The target is a fibronectin type-III domain of myomesin-3.

Target sequence: APYGFALLNCGKNEMVIGWKPPKRRGGGKILGYFLDQHDSEELDWHAVNQQPIPTRVCKVSDLHEGHFYEFRARAANWAGVGELSAPSSLFECKEW

Starting nanobody, numbered sequentially rather than by an antibody scheme: EVQLLESGGGLVQPGGSLRLSCAASGFTSDDLVMSWVRQAPGKGPEWVSGISVRDGFTYYADSVQGRFTISRDNSKNTLYLQMNSLRAEDTAVYYCARIAYEDGGSRDPQNIKVSRGQGTLVTVSS

Structure prediction before any mutation:
């Protein structure tokens, strides 16, 4: 599973999130990632992307100023979708 | 106190290259990320690239992927941005930013401090 989520930039209603590829050897080349977001004030997780993200960075938009978010991801290759990561630490959505 | 000093900006033709430097006065275990952020005239800030201090992983905005390379010299506390294949759209003031927890504060997300230097101007024009 992916890991090591980092907040790379933060605006009023958006974040730039980075992560590390899975440590696991074997399997095929990673083709992309699926990212979920969770607002700490809500119960449910929501998908960030519908198409796989080919890099390890995503700009997440339409966030609520002052709310705290956590993220999780899974990698995809030609064989399918891998194991879902543990949630990241909380990140505050506040313009830097 | 951390101070950041950017250098290396200037006037360059499209397709050209520049290497930006950012000297940081000190390095602590509290550092999380170092980044380059740029601001074109009349526009809001745009994140360009980042490097995780702890493990050295690098990250790039789609607009610069494959053209820019971020790196860091641990022995000199210096952050670099190698910019190749420059375009007119890359014209901006480039800022070096350091993201870390506040001294003496808890590691809660509310205690993250962002420091920026004064910026260095890059102009890409014929």
């Amino acid at each position: 599973a992916p890991y090591g989520f980092a907040l790379l930039n933060c605006g009023k209603n958006e974040m730039v999130i980075g992560w590390k590829p899975p440590k696991r050897r074997g399997g095929g080349k990673i083709l992309g990632y699926f990212l979920d977001q969770h607002d700490s004030e809500e119960l449910d997780w929501h998908a960030v992307n519908q198409q796989p993200i080919p890099t390890r960075v995503c700009k997440v938009s339409d966030l609520h100023e002052g709310h705290f978010y956590e993220f999780r991801a899974r990698a995809a290759n030609w064989a399918g979708v891998g194991e879902l990561s543990a949630p990241s630490s909380l990140f505050e959505c506040k313009e830097w | 106190e951390v101070q950041l000093l950017e250098s290396g900006g200037g006037l360059v033709q499209p397709g050209g290259s520049l290497r930006l430097s950012c000297a940081a006065s000190g390095f602590t275990s509290d550092d999380l990320v170092m980044s380059w952020v740029r601001q074109a005239p009349g526009k809001g800030p745009e994140w360009v690239s980042g490097i995780s201090v702890r493990d050295g992983f690098t990250y790039y905005a789609d607009s610069v992927q494959g053209r820019f390379t971020i790196s860091r010299d641990n022995s000199k506390n210096t952050l670099y941005l190698q910019m190749n294949s420059l375009r007119a759209e890359d014209t901006a003031v480039y800022y070096c930013a350091r993201i870390a927890y506040e001294d003496g504060g808890s590691r809660d997300p509310q205690n993250i401090k962002v420091s920026r230097g004064q910026g260095t101007l890059v102009t890409v024009s014929s």

All structures and outcomes here are computed predictions, and none comes from an experiment.

## Variant 1: Y59Q

Problem: The starting design is the first template. What happens when Y59, in its CDR2 loop, becomes glutamine?

Solution: Y59Q has a strongly negative predicted effect. The tyrosine rests against target strand residues L8, G18 and V57, whereas the variant cannot be placed reliably on the target. Glycine has no side chain, so G18 probably leaves room for a broad ring that glutamine cannot imitate.

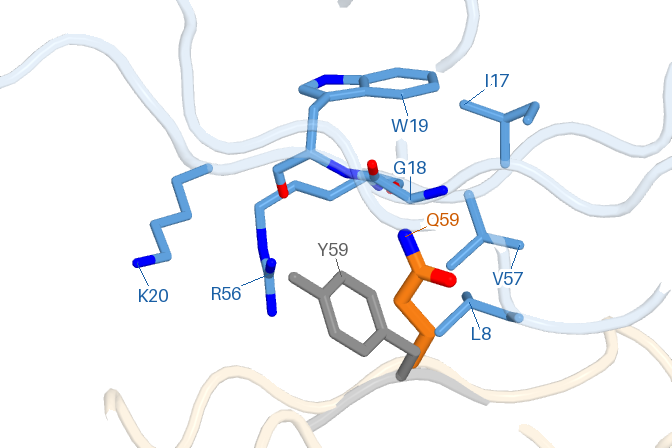
Y59Q overlaid on the template's pose near target L8, G18 and V57, with the old side chain gray, the new one orange and target residues blue. In every panel, a dashed line is a polar contact in that particular model; the text counts only contacts that most of the models share.

## Variant 2: I99W

Problem: How does the binder respond to tryptophan in place of I99 in CDR3?

Solution: The predicted effect of I99W is large and negative. I99 lies against W96 in a target loop, and after the replacement no dependable binding arrangement emerges. Two tryptophans can stack, but this site may lack the space for a second rigid double ring.

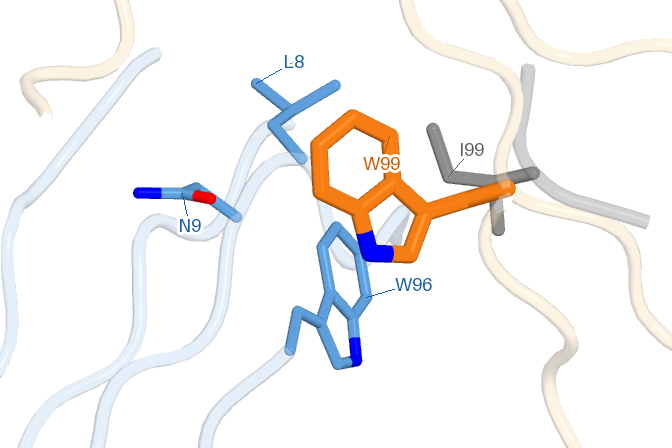
I99W superimposed on the template's pose, with target L8, N9 and W96.

## Variant 3: Y59L

Problem: What does leucine do at binder position 59?

Solution: For Y59L, the prediction is sharply negative. The tyrosine's contacts with target L8, G18 and V57 give way to an uncertain docking. Leucine is hydrophobic but shorter and not flat, which suggests that nonpolar character alone is insufficient here.

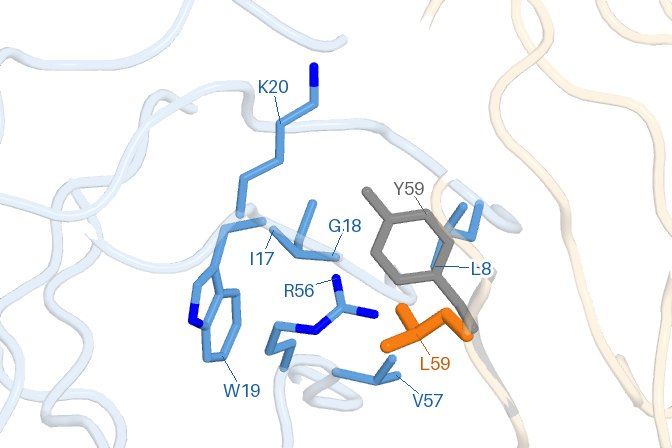
Y59L set onto the template's pose beside target L8, G18 and V57.

## Variant 4: Y59E

Problem: Suppose binder Y59 becomes glutamate. How does the design fare?

Solution: Y59E is predicted to have a strongly negative effect, and the binder finds no convincing position. Although target R56 is nearby, the tyrosine covers the uncharged L8, G18 and V57. Burying a carboxylate there would probably mean stripping away its water for little return.

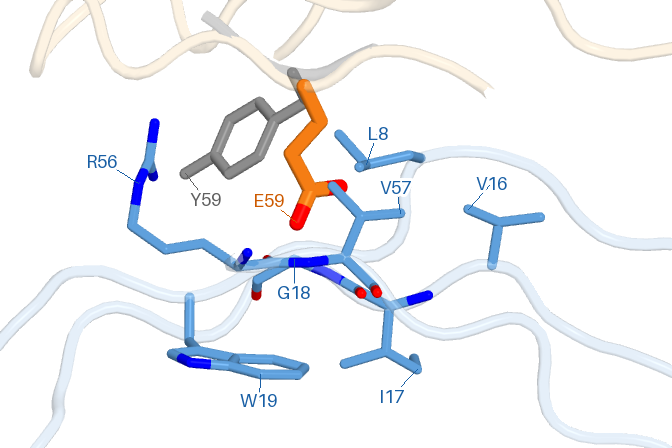
Y59E overlaid on the template's pose, with target L8, G18, R56 and V57.

## Variant 5: Q110R

Problem: What follows from exchanging Q110 in the binder's CDR3 for arginine?

Solution: Q110R has a positive predicted effect and enters the template. Both side chains lean on target F68, while elsewhere binder V33 loses its packing against target L8. Arginine can interact well with aromatic rings, but no new contact appears to explain the gain.

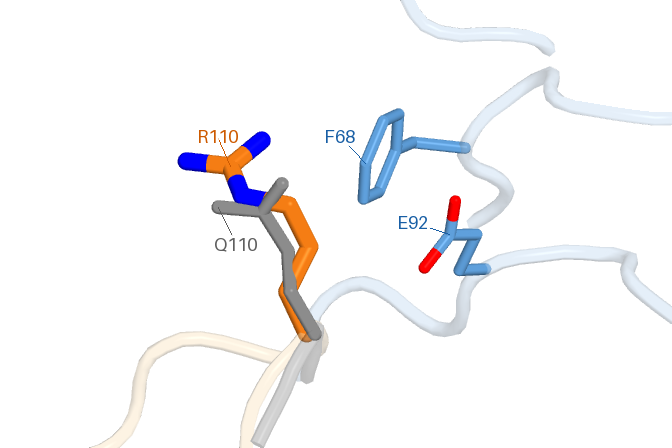
Q110R beside target F68 and E92.

## Variant 6: Y59I

Problem: With R110 in place, what is the effect of isoleucine at binder position 59?

Solution: The predicted effect of Y59I is heavily negative. In this template the tyrosine meets target L8, G18 and R56; with isoleucine, the complex is too uncertain to interpret. A side chain that branches close to the backbone presumably cannot span the same surface.

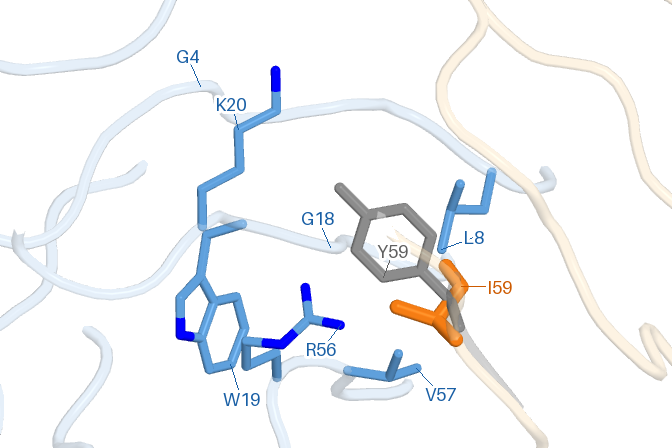
Y59I placed on the template's pose among target L8, G18 and R56.

## Variant 7: S52I

Problem: How does the design change when the small, polar S52 of CDR2 becomes isoleucine?

Solution: The prediction for S52I is positive, so the template now carries I52 and R110. Serine only grazes target K20, and isoleucine brushes both K20 and A6. Extra nonpolar surface near the alanine methyl and the lysine's carbon chain may help, though such light contacts make this a tentative explanation.

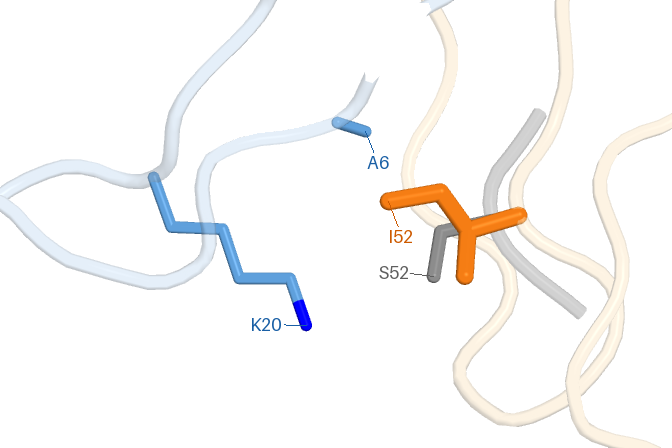
S52I with target A6 and K20.

## Variant 8: R110Q

Problem: Now that the binder has I52, what happens if R110 returns to glutamine?

Solution: R110Q is essentially neutral in the prediction, and the template keeps arginine. In place of arginine's contact with target F68, glutamine lies against target S89, and its backbone hydrogen-bonds to that of L90. Binder V33 also regains its packing with target L8. The two arrangements seem to balance, so arginine's earlier advantage may depend on the surrounding sequence.

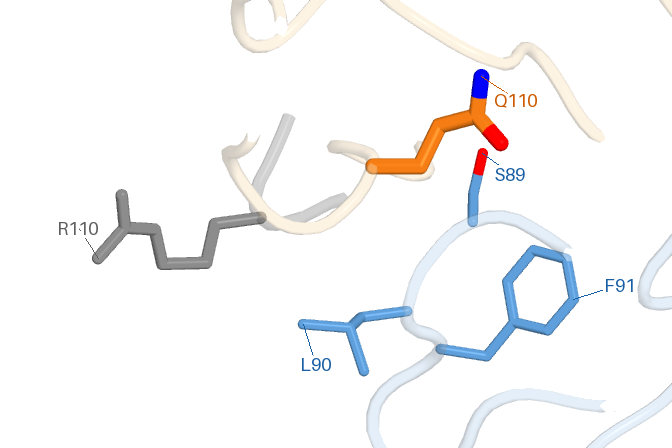
R110Q near target S89, L90 and F91, with the template overlaid on the variant's pose.

## Variant 9: Y101S

Problem: What comes of replacing Y101 in the binder's CDR3 with serine?

Solution: Y101S leaves the prediction about unchanged and is not carried forward. The tyrosine only skims target F91, and serine makes no lasting contact with the target. A ring so lightly engaged apparently contributes little.

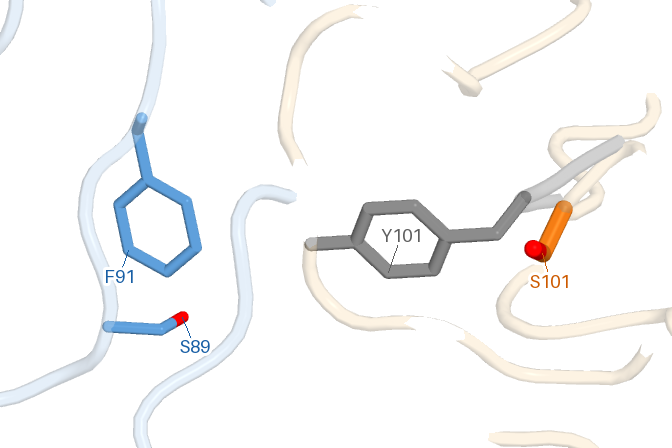
Y101S alongside target S89 and F91.

## Variant 10: F57E

Problem: How does glutamate perform in place of F57 in the binder's CDR2?

Solution: The predicted effect of F57E is negative. Phenylalanine lies along K20 in a target loop. Glutamate keeps that contact and adds packing and a salt bridge with target R56, while binder V33 closes in on target L8. The extra contacts do not make a better design, perhaps because a charge pair competing with water is worth less than a ring against the lysine.

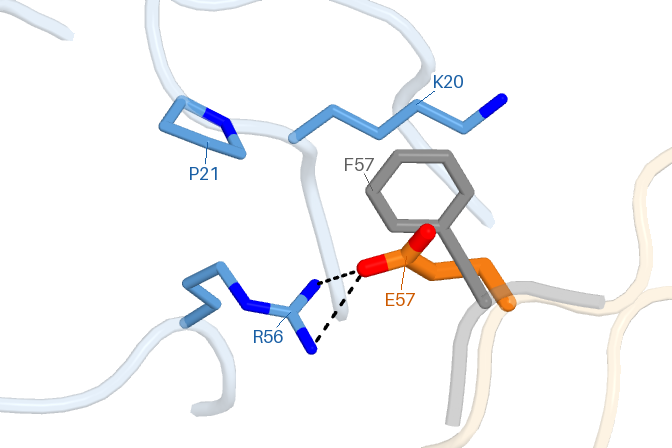
F57E with target K20, P21 and R56.

## Variant 11: F57I

Problem: What if binder F57 becomes isoleucine?

Solution: A large negative effect is predicted for F57I. Both residues sit against target K20, so the contacts alone do not account for the drop. One possibility is that an aromatic face suits lysine's long chain and positive charge far better than a branched aliphatic group does.

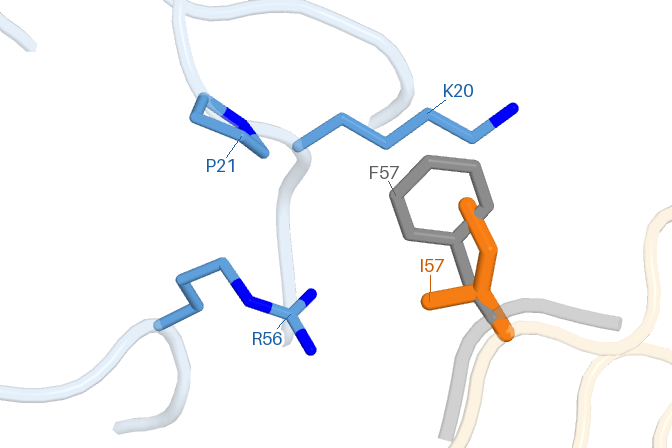
F57I next to target K20, P21 and R56.

## Variant 12: F57R

Problem: Arginine is long and ends in a flat group. How does it fare at binder position 57?

Solution: F57R comes out strongly negative in the prediction. Where phenylalanine rests on target K20, the variant yields no trustworthy complex. Repulsion is a plausible cause, since the replacement brings a positive charge close to target K20 and R56.

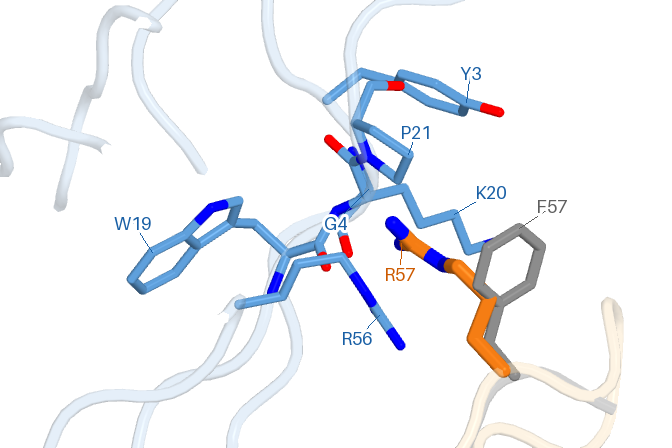
F57R superimposed on the template's pose near target K20, P21 and R56.

## Variant 13: V33I

Problem: Isoleucine is one carbon larger than valine. What does it do at position 33 in the binder's CDR1?

Solution: The predicted effect is positive, and V33I joins S52I and Q110R in the template. Valine hardly reaches target L8, whereas isoleucine settles against it. The added carbon probably closes a small gap between hydrophobic side chains, on a leucine that binder W47 and Y59 also contact.

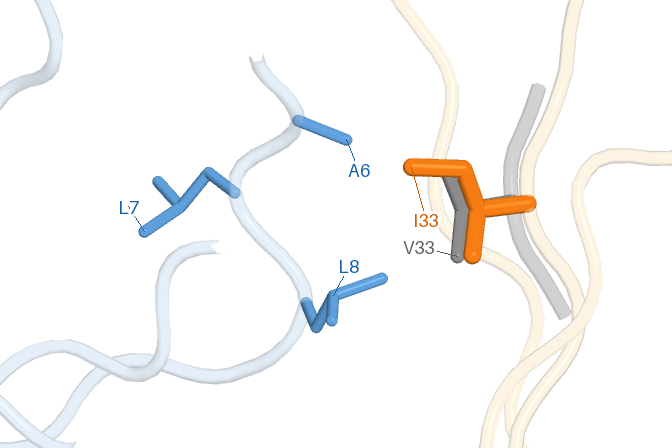
V33I beside target A6, L7 and L8.

## Variant 14: F57L

Problem: On the template with I33, what results from leucine in place of binder F57?

Solution: F57L has a negative predicted effect. Leucine still meets target K20, but binder P109 loses its contact with target F91. New hydrogen bonds form from binder Y59 to target R56 and from binder Y101 to the backbone of target L7. They apparently fail to make up for the missing ring and lost packing.

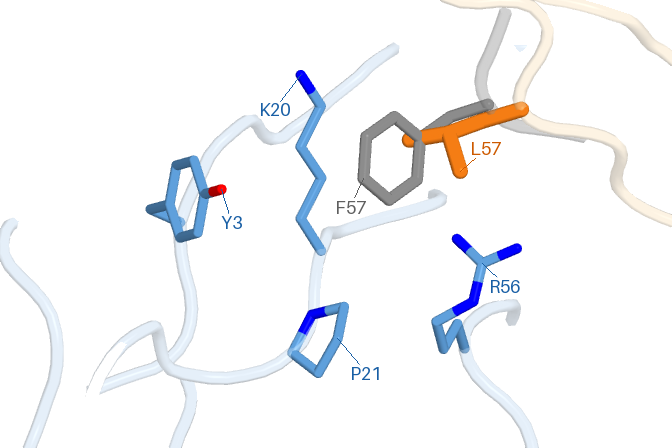
F57L among target Y3, K20, P21 and R56.

## Variant 15: F57Y

Problem: What happens when binder F57 gains a hydroxyl group and becomes tyrosine?

Solution: The predicted effect of F57Y is neutral, and F57 stays in the template. Either ring lies against target K20, with no new contact from the hydroxyl. This supports the inference that the aromatic face is what matters here.

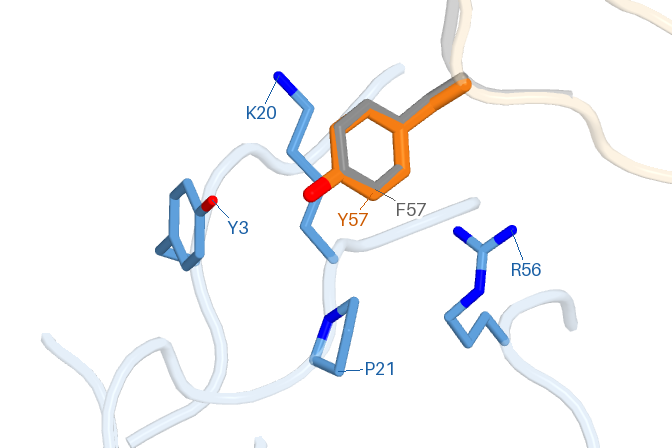
F57Y with target Y3, K20, P21 and R56.

## Variant 16: F57V

Problem: How does the design respond to valine at binder position 57?

Solution: For F57V, the predicted effect is strongly negative. Packing against target K20 dwindles to glancing contact with K20 and R56, the binder shifts, and its R110 comes away from target F68. Valine seems too short for the site. Both it and isoleucine cost more than leucine, so branching next to the backbone may be a further handicap.

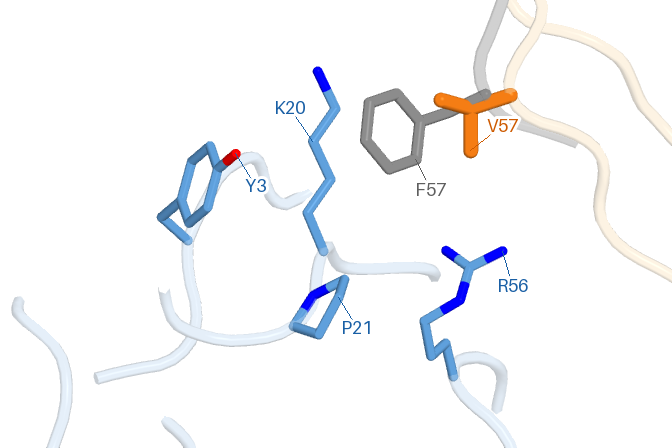
F57V near target Y3, K20, P21 and R56.

## Variant 17: R110N

Problem: What is the consequence of replacing binder R110 with asparagine?

Solution: A negative effect is predicted for R110N. Arginine rests on target F68, but asparagine only brushes F68 and E92, and neighboring binder P109 loses its packing with target F91. Asparagine may be too short to make either arginine's contact or the alternative ones available to glutamine.

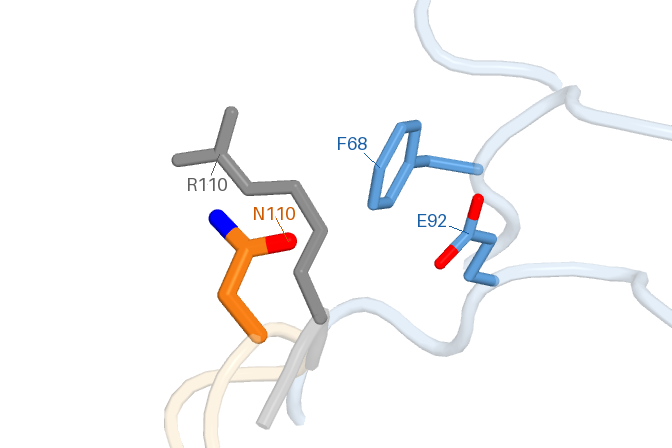
R110N alongside target F68 and E92.

## Variant 18: Y59D

Problem: How does aspartate fare in place of binder Y59?

Solution: Y59D carries a large negative predicted effect. The template's ring covers target L8, G18 and R56, while the variant has no well-defined placement. Aspartate could in principle pair with the arginine, but it probably leaves the nonpolar surface uncovered and puts a charge beside it.

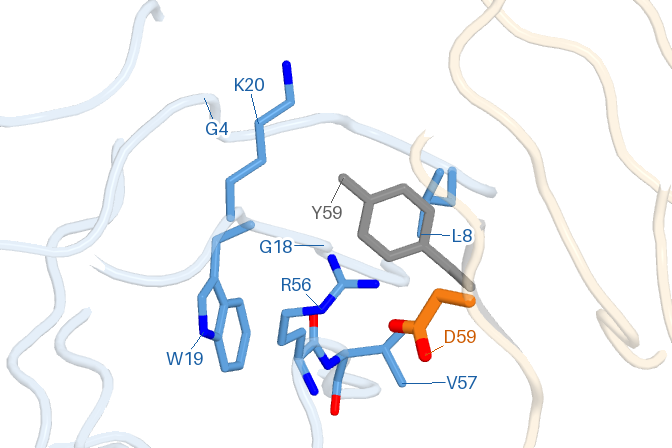
Y59D overlaid on the template's pose, with target L8, G18 and R56.

## Variant 19: R110E

Problem: What happens when glutamate reverses the charge at binder position 110?

Solution: The prediction for R110E is negative. Glutamate trades the contact with target F68 for packing against S89 and F91, a hydrogen bond to S89 and a backbone-to-backbone hydrogen bond with L90. Meanwhile, binder P109 parts from target F91. That loss, or the acidic target E92 nearby, may outweigh the new bonds.

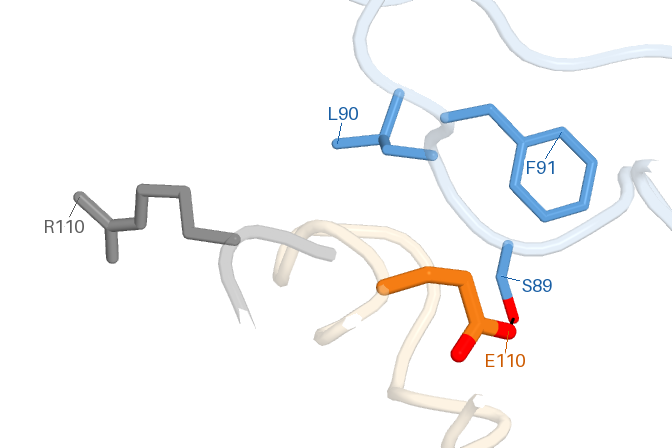
R110E near target S89, L90 and F91, with the template superimposed on the variant's pose.

## The resulting design

The best design combines V33I, S52I and Q110R. Relative to the start, their joint predicted effect is strongly positive, and the interface is modelled with confidence.

Final sequence: EVQLLESGGGLVQPGGSLRLSCAASGFTSDDLIMSWVRQAPGKGPEWVSGIIVRDGFTYYADSVQGRFTISRDNSKNTLYLQMNSLRAEDTAVYYCARIAYEDGGSRDPRNIKVSRGQGTLVTVSS

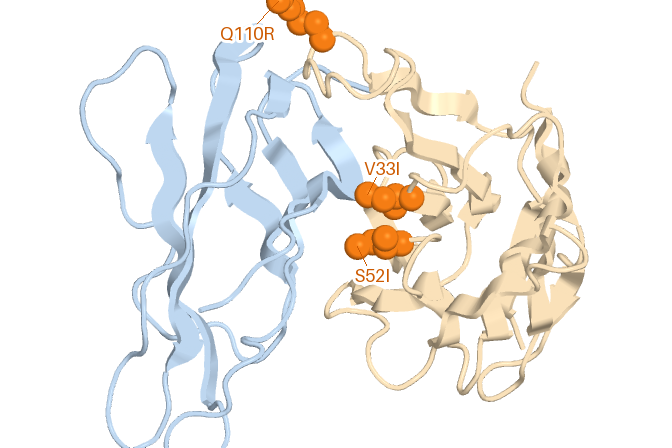
The whole final complex, with the target pale blue, the binder pale orange and the side chains from V33I, S52I and Q110R as orange spheres.

## What this target wants from a binder

The predictions favor hydrophobic and aromatic cover for the strand surface around target L8. Binder I33, framework W47 and Y59 all converge on it, with W47 also reaching target N9, V16 and V57. Isoleucine does better than valine at position 33. Position 59 is best left as tyrosine, since every aliphatic, amide or acidic replacement tried there is strongly negative.

Around target K20, the modelled binder uses a salt bridge from D55 and a ring at position 57, while its T58 makes a backbone hydrogen bond with target R56. Phenylalanine and tyrosine serve about equally at binder position 57. Leucine and glutamate are disfavored there, and valine, isoleucine and arginine much more so. At nearby binder position 52, isoleucine is preferred to serine.

In CDR3, I99, I112 and V114 gather on target W96, and enlarging I99 to tryptophan is to be avoided. Binder P109 lies against target F68, L90 and F91. At binder position 110, the predictions favor arginine over asparagine or glutamate, with glutamine comparable in one template, while the lightly engaged position 101 tolerates serine. Overall, they favor keeping the engaged rings and closing small nonpolar gaps over trading that packing for extra hydrogen bonds or salt bridges.